# A nanobody against a Bradyrhizobium DUF2141 protein

The target is a DUF2141 domain-containing protein from Bradyrhizobium, and the sequence used may be one domain of it. The binder is a 122-residue nanobody. Residues are numbered sequentially along each chain, without an antibody numbering scheme.

Target sequence: MMKIATAFISAVLLTSASGYAKDYRLDYGIETPTDGDAGSTACPYGVCHVKVEKLNLTVIIFLSRDDPDHARIQIEGKPGCCFFELGAPSQRIVPGDPPPRLRFFTGMAPQGLLYFQNEPAGNLYLRFHLD

Starting binder: QVQLQESGGGLVQAGGSLRLSCAASGTTFRIDDMGWYRQAPGKERELVAGINSDGSTDYADSVKGRFTISRDNAKNTVYLQMNSLKPEDTAVYYCAVLLSSSSYSGGDEFYWGQGTQVTVSS

A model of the two together, with the target as the first chain:
Amino acid sequence: MMKIATAFISAVLLTSASGYAKDYRLDYGIETPTDGDAGSTACPYGVCHVKVEKLNLTVIIFLSRDDPDHARIQIEGKPGCCFFELGAPSQRIVPGDPPPRLRFFTGMAPQGLLYFQNEPAGNLYLRFHLD
Amino acid sequence: QVQLQESGGGLVQAGGSLRLSCAASGTTFRIDDMGWYRQAPGKERELVAGINSDGSTDYADSVKGRFTISRDNAKNTVYLQMNSLKPEDTAVYYCAVLLSSSSYSGGDEFYWGQGTQVTVSS
Repeated sequence: MMKIATAFISAVLLTSASGYAKDYRLDYGIETPTDGDAGSTACPYGVCHVKVEKLNLTVIIFLSRDDPDHARIQIEGKPGCCFFELGAPSQRIVPGDPPPRLRFFTGMAPQGLLYFQNEPAGNLYLRFHLD
Repeated sequence: QVQLQESGGGLVQAGGSLRLSCAASGTTFRIDDMGWYRQAPGKERELVAGINSDGSTDYADSVKGRFTISRDNAKNTVYLQMNSLKPEDTAVYYCAVLLSSSSYSGGDEFYWGQGTQVTVSS
């Protein structure tokens, strides 16, 4: 019985043609005052972690297949990083063209209204390819 | 979808005053923080004033003592009283809001409006 493996491989190939994308492609650019990086990656729907090791940052993208017009973005880095406008811990965007520029900031974690004590930390650029 | 509509901009002489208003509509979510940004020609959009849900405020150094931010939570409206205006205050002014999410894993959603022109002539 050489086994079932050959027949099951053929049957598996017949069932592996899912019409639904598991991933989308993401182009990213990120810059800081002293450095930058850019790349292209496959992101799973749900939660995608883009490790930008050169900058010691992780970009986290939340994008549901069921709500493709709404992405939520976080950036994790060293303590005190990172925040968006108005001290927001995340930023929601609509994936589209042209890709938005997301300014992000570092400093003390916001406690009360300390908007003007945050230091600019960089810019994030995202382009989503959802089809 | 959230709609933000600024009003109250216009042309004013240096030393004059304007009051900007911005009403948020199209949402039932609570608005946590509200603020005003401005963008002068050829410059980056900058935060001018912010106000949180408990009424605490903060201002850019360039406007402290001249501008006052306030909010009316019943109307989901933020205001900017601008006094002692200078030509350097000439810009498009945008209101901005953070909408609260009830999800414990969610962050606030940031939105800003279409802007209103303020022109201060000497």

The site on the target consists mostly of loops, notably Glu85 to Ser90 and Gly112 to Asn118, with Arg72, Arg92 and Arg103 on strands and Arg101 in another loop. All structures and binding effects here are computed estimates that await experimental confirmation.

At the outset, the binder's framework residue Tyr37 hydrogen-bonds to target Glu85 and the backbone of target Leu86. Binder Leu47, Leu98 and Phe110 also lie against that leucine, while binder Glu44 and Glu109 form salt bridges with target Arg101 and Arg92, respectively. Each candidate makes its swaps in the incumbent, the best design so far, and is compared with it. Swapped residues always belong to the binder.

Candidate 1. Probably, Val97→Phe with Phe110→Tyr leaves the binder holding the target less tightly, according to the prediction. Both positions are in CDR3, where Val97 grazes target Leu86 and Phe110 rests on target Glu85 and Leu86. The candidate has no reliable pose, so its contacts are unknown. Added bulk or the new hydroxyl may be unwelcome beside the leucine. The starting design remains the incumbent.

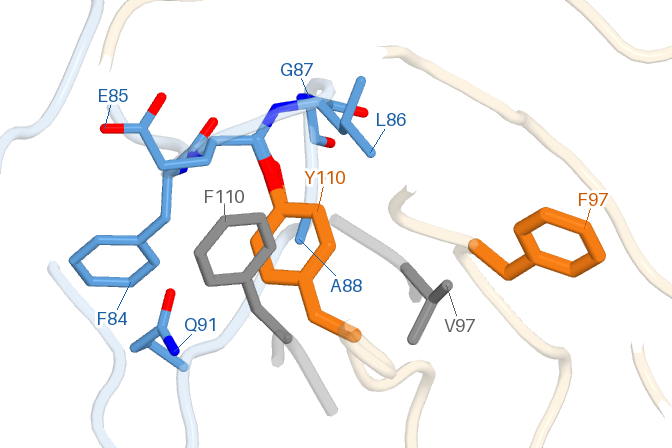
Phe110→Tyr and Val97→Phe near target Glu85, Leu86 and Ala88, with old side chains gray, new ones orange and target residues blue. These views use one predicted model apiece and draw its polar contacts as dashes; only those that persist from model to model count as bonds in the text.

Candidate 2. Note on Asp33→Asn with Ser56→Arg: predicted binding goes up. In CDR1, Asp33 only brushes target Leu86 and Tyr115, whereas Asn33 hydrogen-bonds to the Leu86 backbone. An amide can donate a hydrogen bond, as a carboxylate cannot, and is easier to bury. In CDR2, the long Arg56 side chain settles against target Leu113, which serine hardly reached. Either gain may offset binder Leu47 losing its packing on target Leu86. Both swaps enter the incumbent.

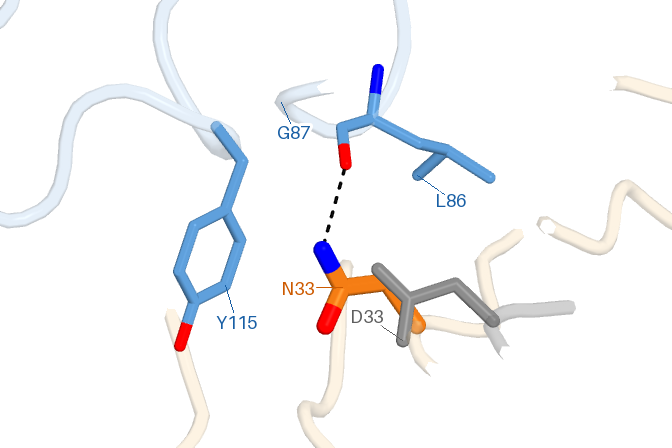
Asp33→Asn beside target Leu86, Gly87 and Tyr115.

Candidate 3. There is reason to expect that Asn33→Ser with Val97→Leu makes binding weaker. Ser33 keeps no stable contact, perhaps because it is too short to reach the backbone of target Leu86. Leu97 skims that leucine just as valine did. Binder Leu47 regains its packing there, but the lost hydrogen bond plausibly matters more. Neither swap is kept.

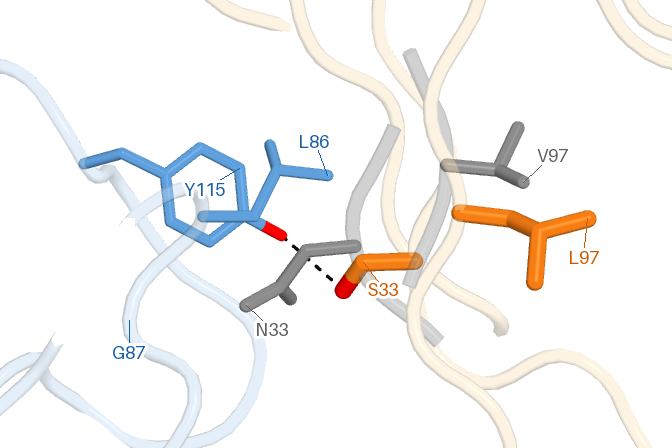
Asn33→Ser and Val97→Leu with target Leu86, Gly87 and Tyr115.

Candidate 4. Gly35→Asp with Asp108→Glu probably leaves the modelled binder attached far less tightly. Gly35 in CDR1 just touches target Leu86, while Asp108 in CDR3 lies on target Pro89 and hydrogen-bonds through its backbone to target Arg72. No dependable pose emerges for the candidate. A carboxylate pushed against a leucine would be costly, although the longer glutamate could also contribute. The incumbent stands.

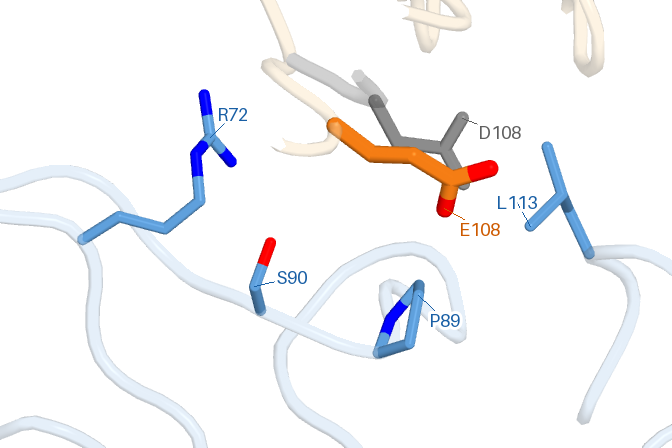
Asp108→Glu with target Arg72, Pro89 and Ser90.

Candidate 5. Note on Asn33→Leu with Glu109→Tyr: computed binding goes down. Leu33 trades the backbone hydrogen bond for packing against target Leu86, Gly112 and Leu113. In CDR3, Glu109 of the incumbent pairs with target Arg72 and leans on Arg92, but Tyr109 holds neither. Elsewhere, binder Leu47 and Asp58 gain packing, while Leu47 loses a backbone hydrogen bond to target Asn118. The extra packing apparently cannot repay the lost polar interactions, and both swaps are dropped.

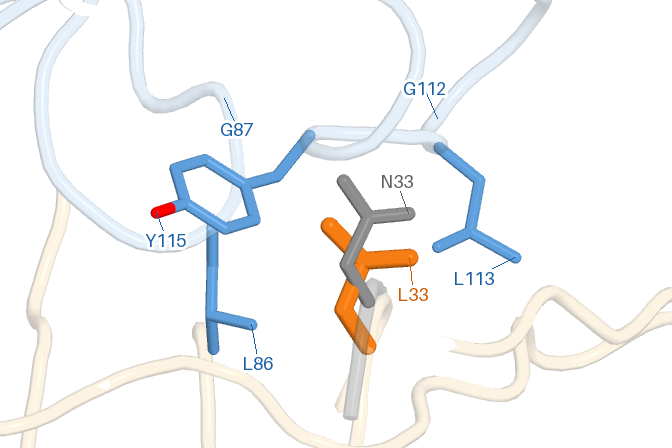
Asn33→Leu among target Leu86, Gly112, Leu113 and Tyr115.

Candidate 6. There is reason to expect that Asn52→Thr with Phe110→Asp makes binding much weaker. Asn52 in CDR2 has no lasting target contact in the incumbent, whereas Phe110 covers target Glu85 and Leu86. The candidate cannot be placed with confidence. Aspartate is the likelier cause, since it would remove nonpolar cover from the leucine and bring a like charge near the glutamate. The incumbent is unchanged.

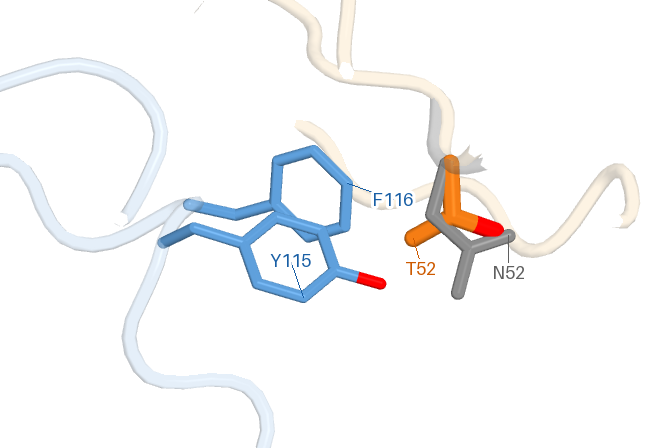
Asn52→Thr near target Tyr115 and Phe116, with the candidate laid onto the earlier design's pose.

Candidate 7. Probably, Gly107→Ser with Phe110→Trp loosens the binder's predicted hold. Gly107 in CDR3 makes glancing contact with target Arg72, and Ser107 has no steady partner. Trp110 still lies on target Glu85 but exchanges Leu86 for Gln91. This suggests that the larger ring fits poorly beside the leucine, though the serine's share is unknown. Neither swap is retained.

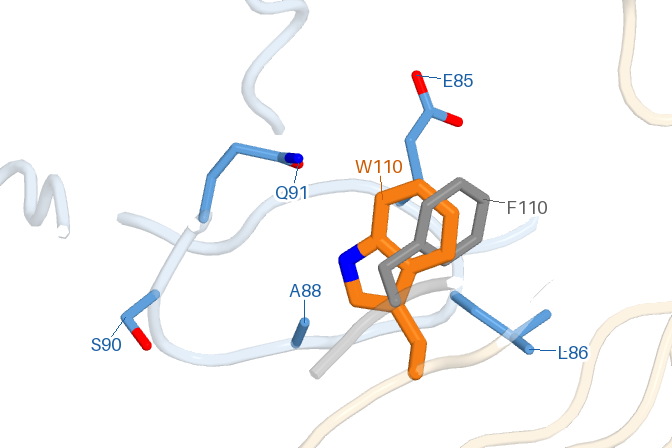
Phe110→Trp with target Glu85, Leu86 and Gln91.

Candidate 8. Note on Asn33→Glu with Gly35→Arg: predicted binding falls steeply. The swaps replace the amide bonded to the backbone of target Leu86 and the glycine next to that residue, and no credible pose results. Long, charged side chains would need both room and water, which may be scarce around the leucine. The incumbent stays.

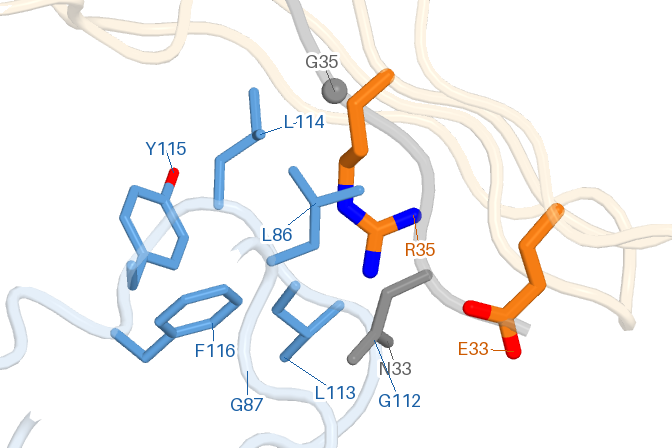
Gly35→Arg and Asn33→Glu near target Leu86, Leu113 and Phe116.

Candidate 9. There is reason to expect that Ala96→Pro with Phe110→Ile makes binding weaker. At the base of CDR3, Pro96 presses on target Leu86, which alanine only grazed. Ile110 keeps the contacts with target Glu85 and Leu86 and adds Ala88. These contacts do not explain the decline; proline may strain the binder's own backbone. Both swaps are set aside.

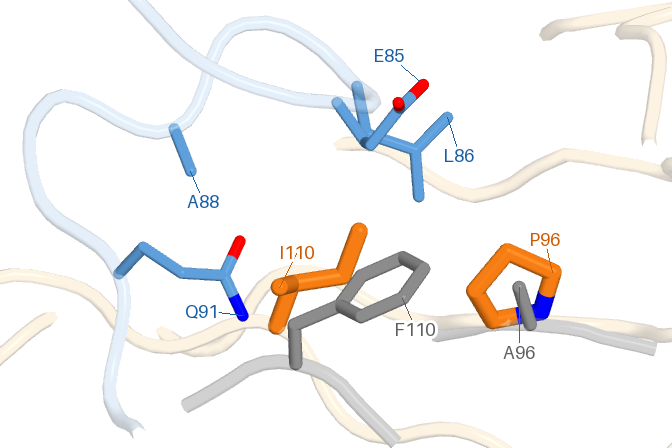
Phe110→Ile and Ala96→Pro with target Glu85, Leu86 and Ala88.

Candidate 10. Gly50→Met with Phe110→Asn probably leaves the binder with a far looser grip in the model. Gly50 in CDR2 has no steady target contact, Phe110 sits against target Glu85 and Leu86, and the candidate's pose is too uncertain to read. As with aspartate, a polar group at 110 may suit the leucine poorly, but methionine could also crowd the binding face. The incumbent is retained.

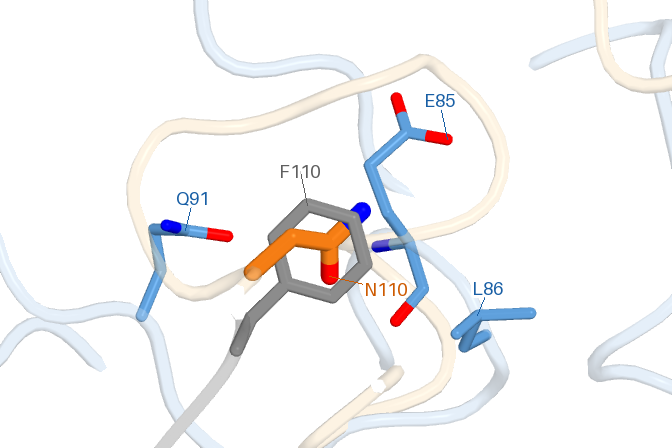
Phe110→Asn near target Glu85, Leu86 and Gln91, with the candidate laid onto the earlier design's pose.

Candidate 11. Note on Met34→Trp with Gly35→Leu: computed binding drops sharply. Both original CDR1 residues touch target Leu86 lightly, and the candidate finds no reliable pose. This time the side chain at 35 is nonpolar, which points to size as a problem there. Position 34 usually faces a nanobody's core, however, so tryptophan may also disturb the fold. Neither swap is kept.

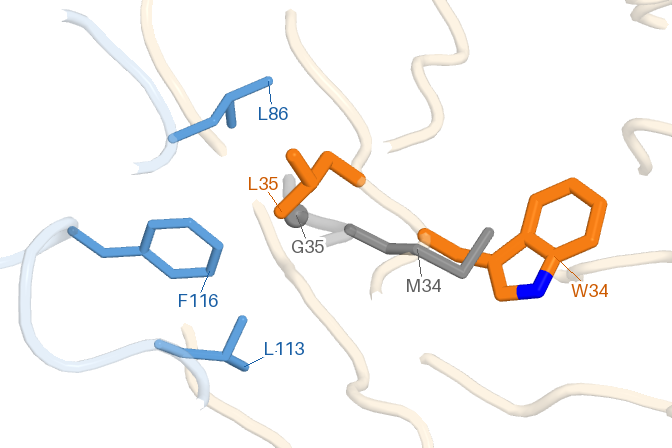
Gly35→Leu and Met34→Trp near target Leu86, Leu113 and Phe116.

Candidate 12. There is reason to expect that Asn33→Phe with Ala96→Val makes binding far weaker. Phenylalanine cannot reproduce the amide's hydrogen bond to the target Leu86 backbone, and valine adds bulk where alanine already brushes that residue. With no trustworthy pose, crowding is only an inference. The incumbent remains.

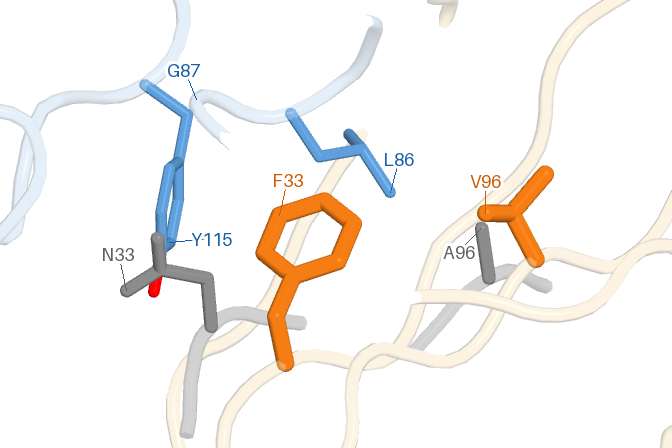
Asn33→Phe and Ala96→Val beside target Leu86, Gly87 and Tyr115.

Candidate 13. Probably, Asn33→Pro with Phe110→Trp greatly weakens the modelled binding. The original residues both engage target Leu86, and their replacements yield no dependable pose. Trp110 still allowed one in candidate 7, so suspicion falls on adding proline, which lacks the hydrogen-bonding amide and constrains CDR1. Both swaps are discarded.

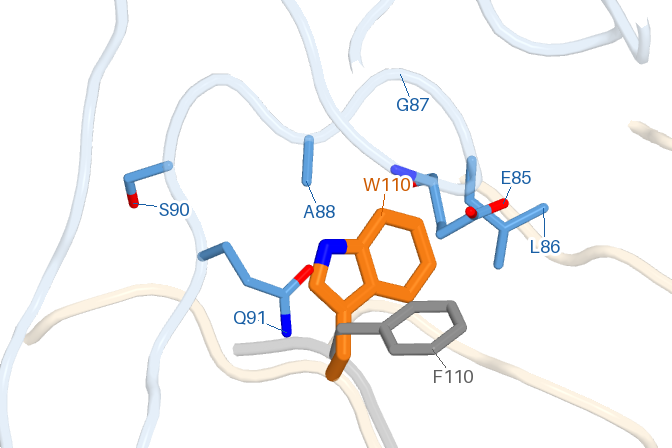
Phe110→Trp near target Glu85, Leu86 and Gln91, with the candidate laid onto the earlier design's pose.

Candidate 14. Note on Met34→Leu with Gly35→Ile: predicted binding goes far down. The light contacts of both positions with target Leu86 give way to an unresolved pose. Leucine is a conservative substitute for methionine, making isoleucine the likelier cause. Aspartate, arginine, leucine and isoleucine at 35 all accompany large losses, suggesting that glycine leaves space the target's leucine needs. The incumbent holds.

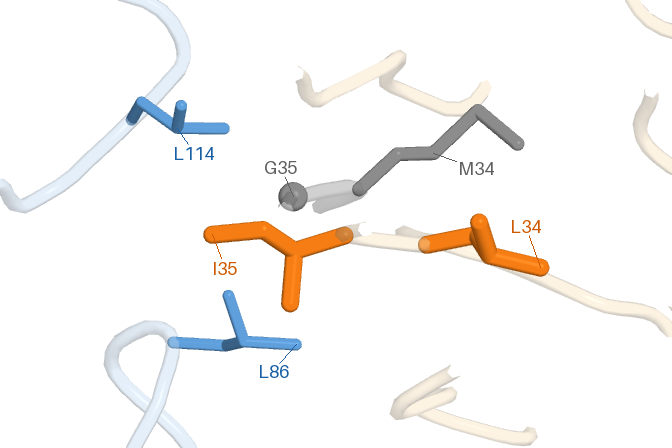
Gly35→Ile and Met34→Leu with target Leu86 and Leu114.

Candidate 15. There is reason to expect that Asp108→Gly with Phe110→Val makes binding stronger. Position 108 gives up target Arg72 and Pro89, and its backbone now hydrogen-bonds to target Ser90. Val110 stays on target Leu86 while releasing Glu85, and binder Asn52 gains packing on target Leu113. A flexible glycine and a compact nonpolar side chain may let CDR3 settle more comfortably, though their effects cannot be separated. Both swaps join the incumbent.

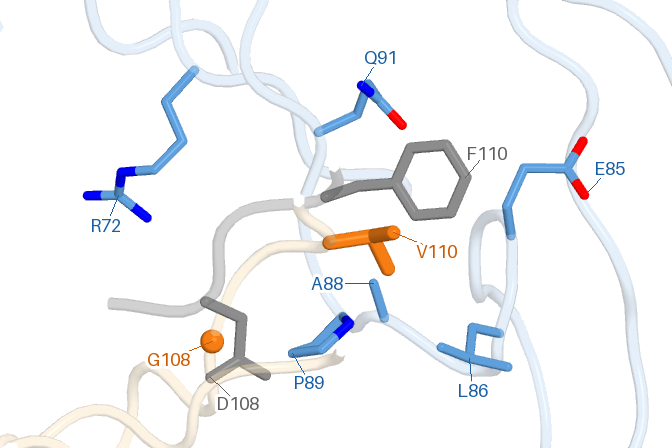
Asp108→Gly and Phe110→Val with target Arg72, Glu85, Leu86 and Pro89.

Candidate 16. Asn52→Ser with Asp58→Tyr probably leaves the binder holding the target more tightly in the model. Within CDR2, position 52 shifts its packing from target Leu113 to Phe116. Tyr58 lies against Phe116, as aspartate did, and adds a hydrogen bond to target Asn118. An aromatic ring seems a better neighbour for phenylalanine than a carboxylate, and the small serine may leave it room. Binder Glu44 also gains packing on target Arg101. Both swaps are carried forward.

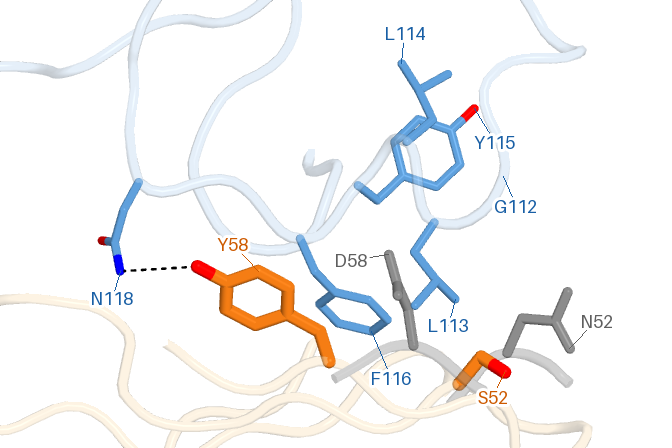
Asp58→Tyr and Asn52→Ser with target Leu113, Phe116 and Asn118.

Candidate 17. Note on Tyr58→Gly with Ser105→Gly: computed binding goes down. Gly58 scarcely reaches target Phe116 and loses the bond to Asn118. Binder Asn33 also leaves Phe116, binder Glu44 loses its packing on target Arg101, and contacts around target Leu86 rearrange. Position 105 in CDR3 has no steady target contact in either form, so the missing tyrosine is the likelier explanation. Neither swap is kept.

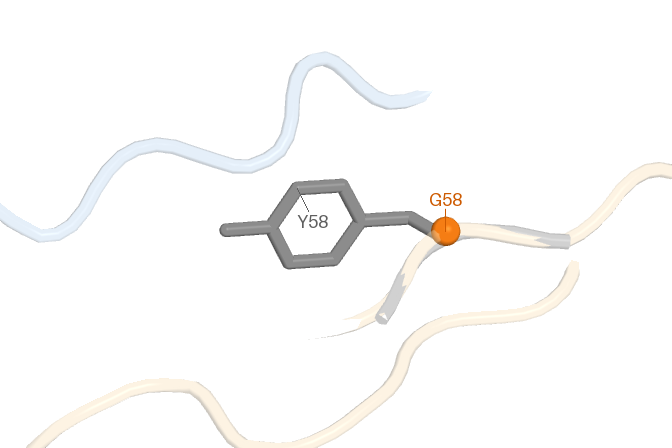
Tyr58→Gly, with the old binder laid onto the new pose and no target residue close enough to be drawn.

The best design overall is candidate 16, carrying Asp33→Asn, Asn52→Ser, Ser56→Arg, Asp58→Tyr, Asp108→Gly and Phe110→Val. Its predicted binding is far better than that of the starting design, although its interface is modelled with only moderate confidence.

Final binder: QVQLQESGGGLVQAGGSLRLSCAASGTTFRIDNMGWYRQAPGKERELVAGISSDGRTYYADSVKGRFTISRDNAKNTVYLQMNSLKPEDTAVYYCAVLLSSSSYSGGGEVYWGQGTQVTVSS

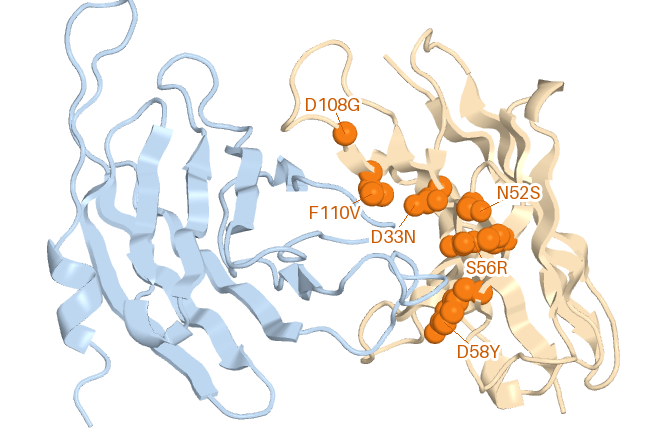
The whole final complex, with the target pale blue, the binder pale orange and side chains that differ from the start as orange spheres.

The predictions favor a binder that surrounds target Leu86 without crowding it. That means glycine at binder position 35, nonpolar Leu98 and a compact Val110, with an amide at 33 to bond to the leucine's backbone. Framework Tyr37 and Trp112 lie against the neighbouring target Glu85, and Gly108 offers its backbone to target Ser90.

Around target Phe116, the predictions favor an aromatic side chain at binder position 58 that can also hydrogen-bond to target Asn118, together with Leu47 and a small Ser52. Binder Arg56 reaches the backbone of target Gly112, while binder Glu44 and Glu109 supply negative charge for target Arg101 and Arg92.

Because every swap comes with a partner, these preferences remain inferences. The predictions argue against bulk or charge at binder position 35, polar or oversized side chains at 110, and giving up Asn33, Tyr58 or Glu109.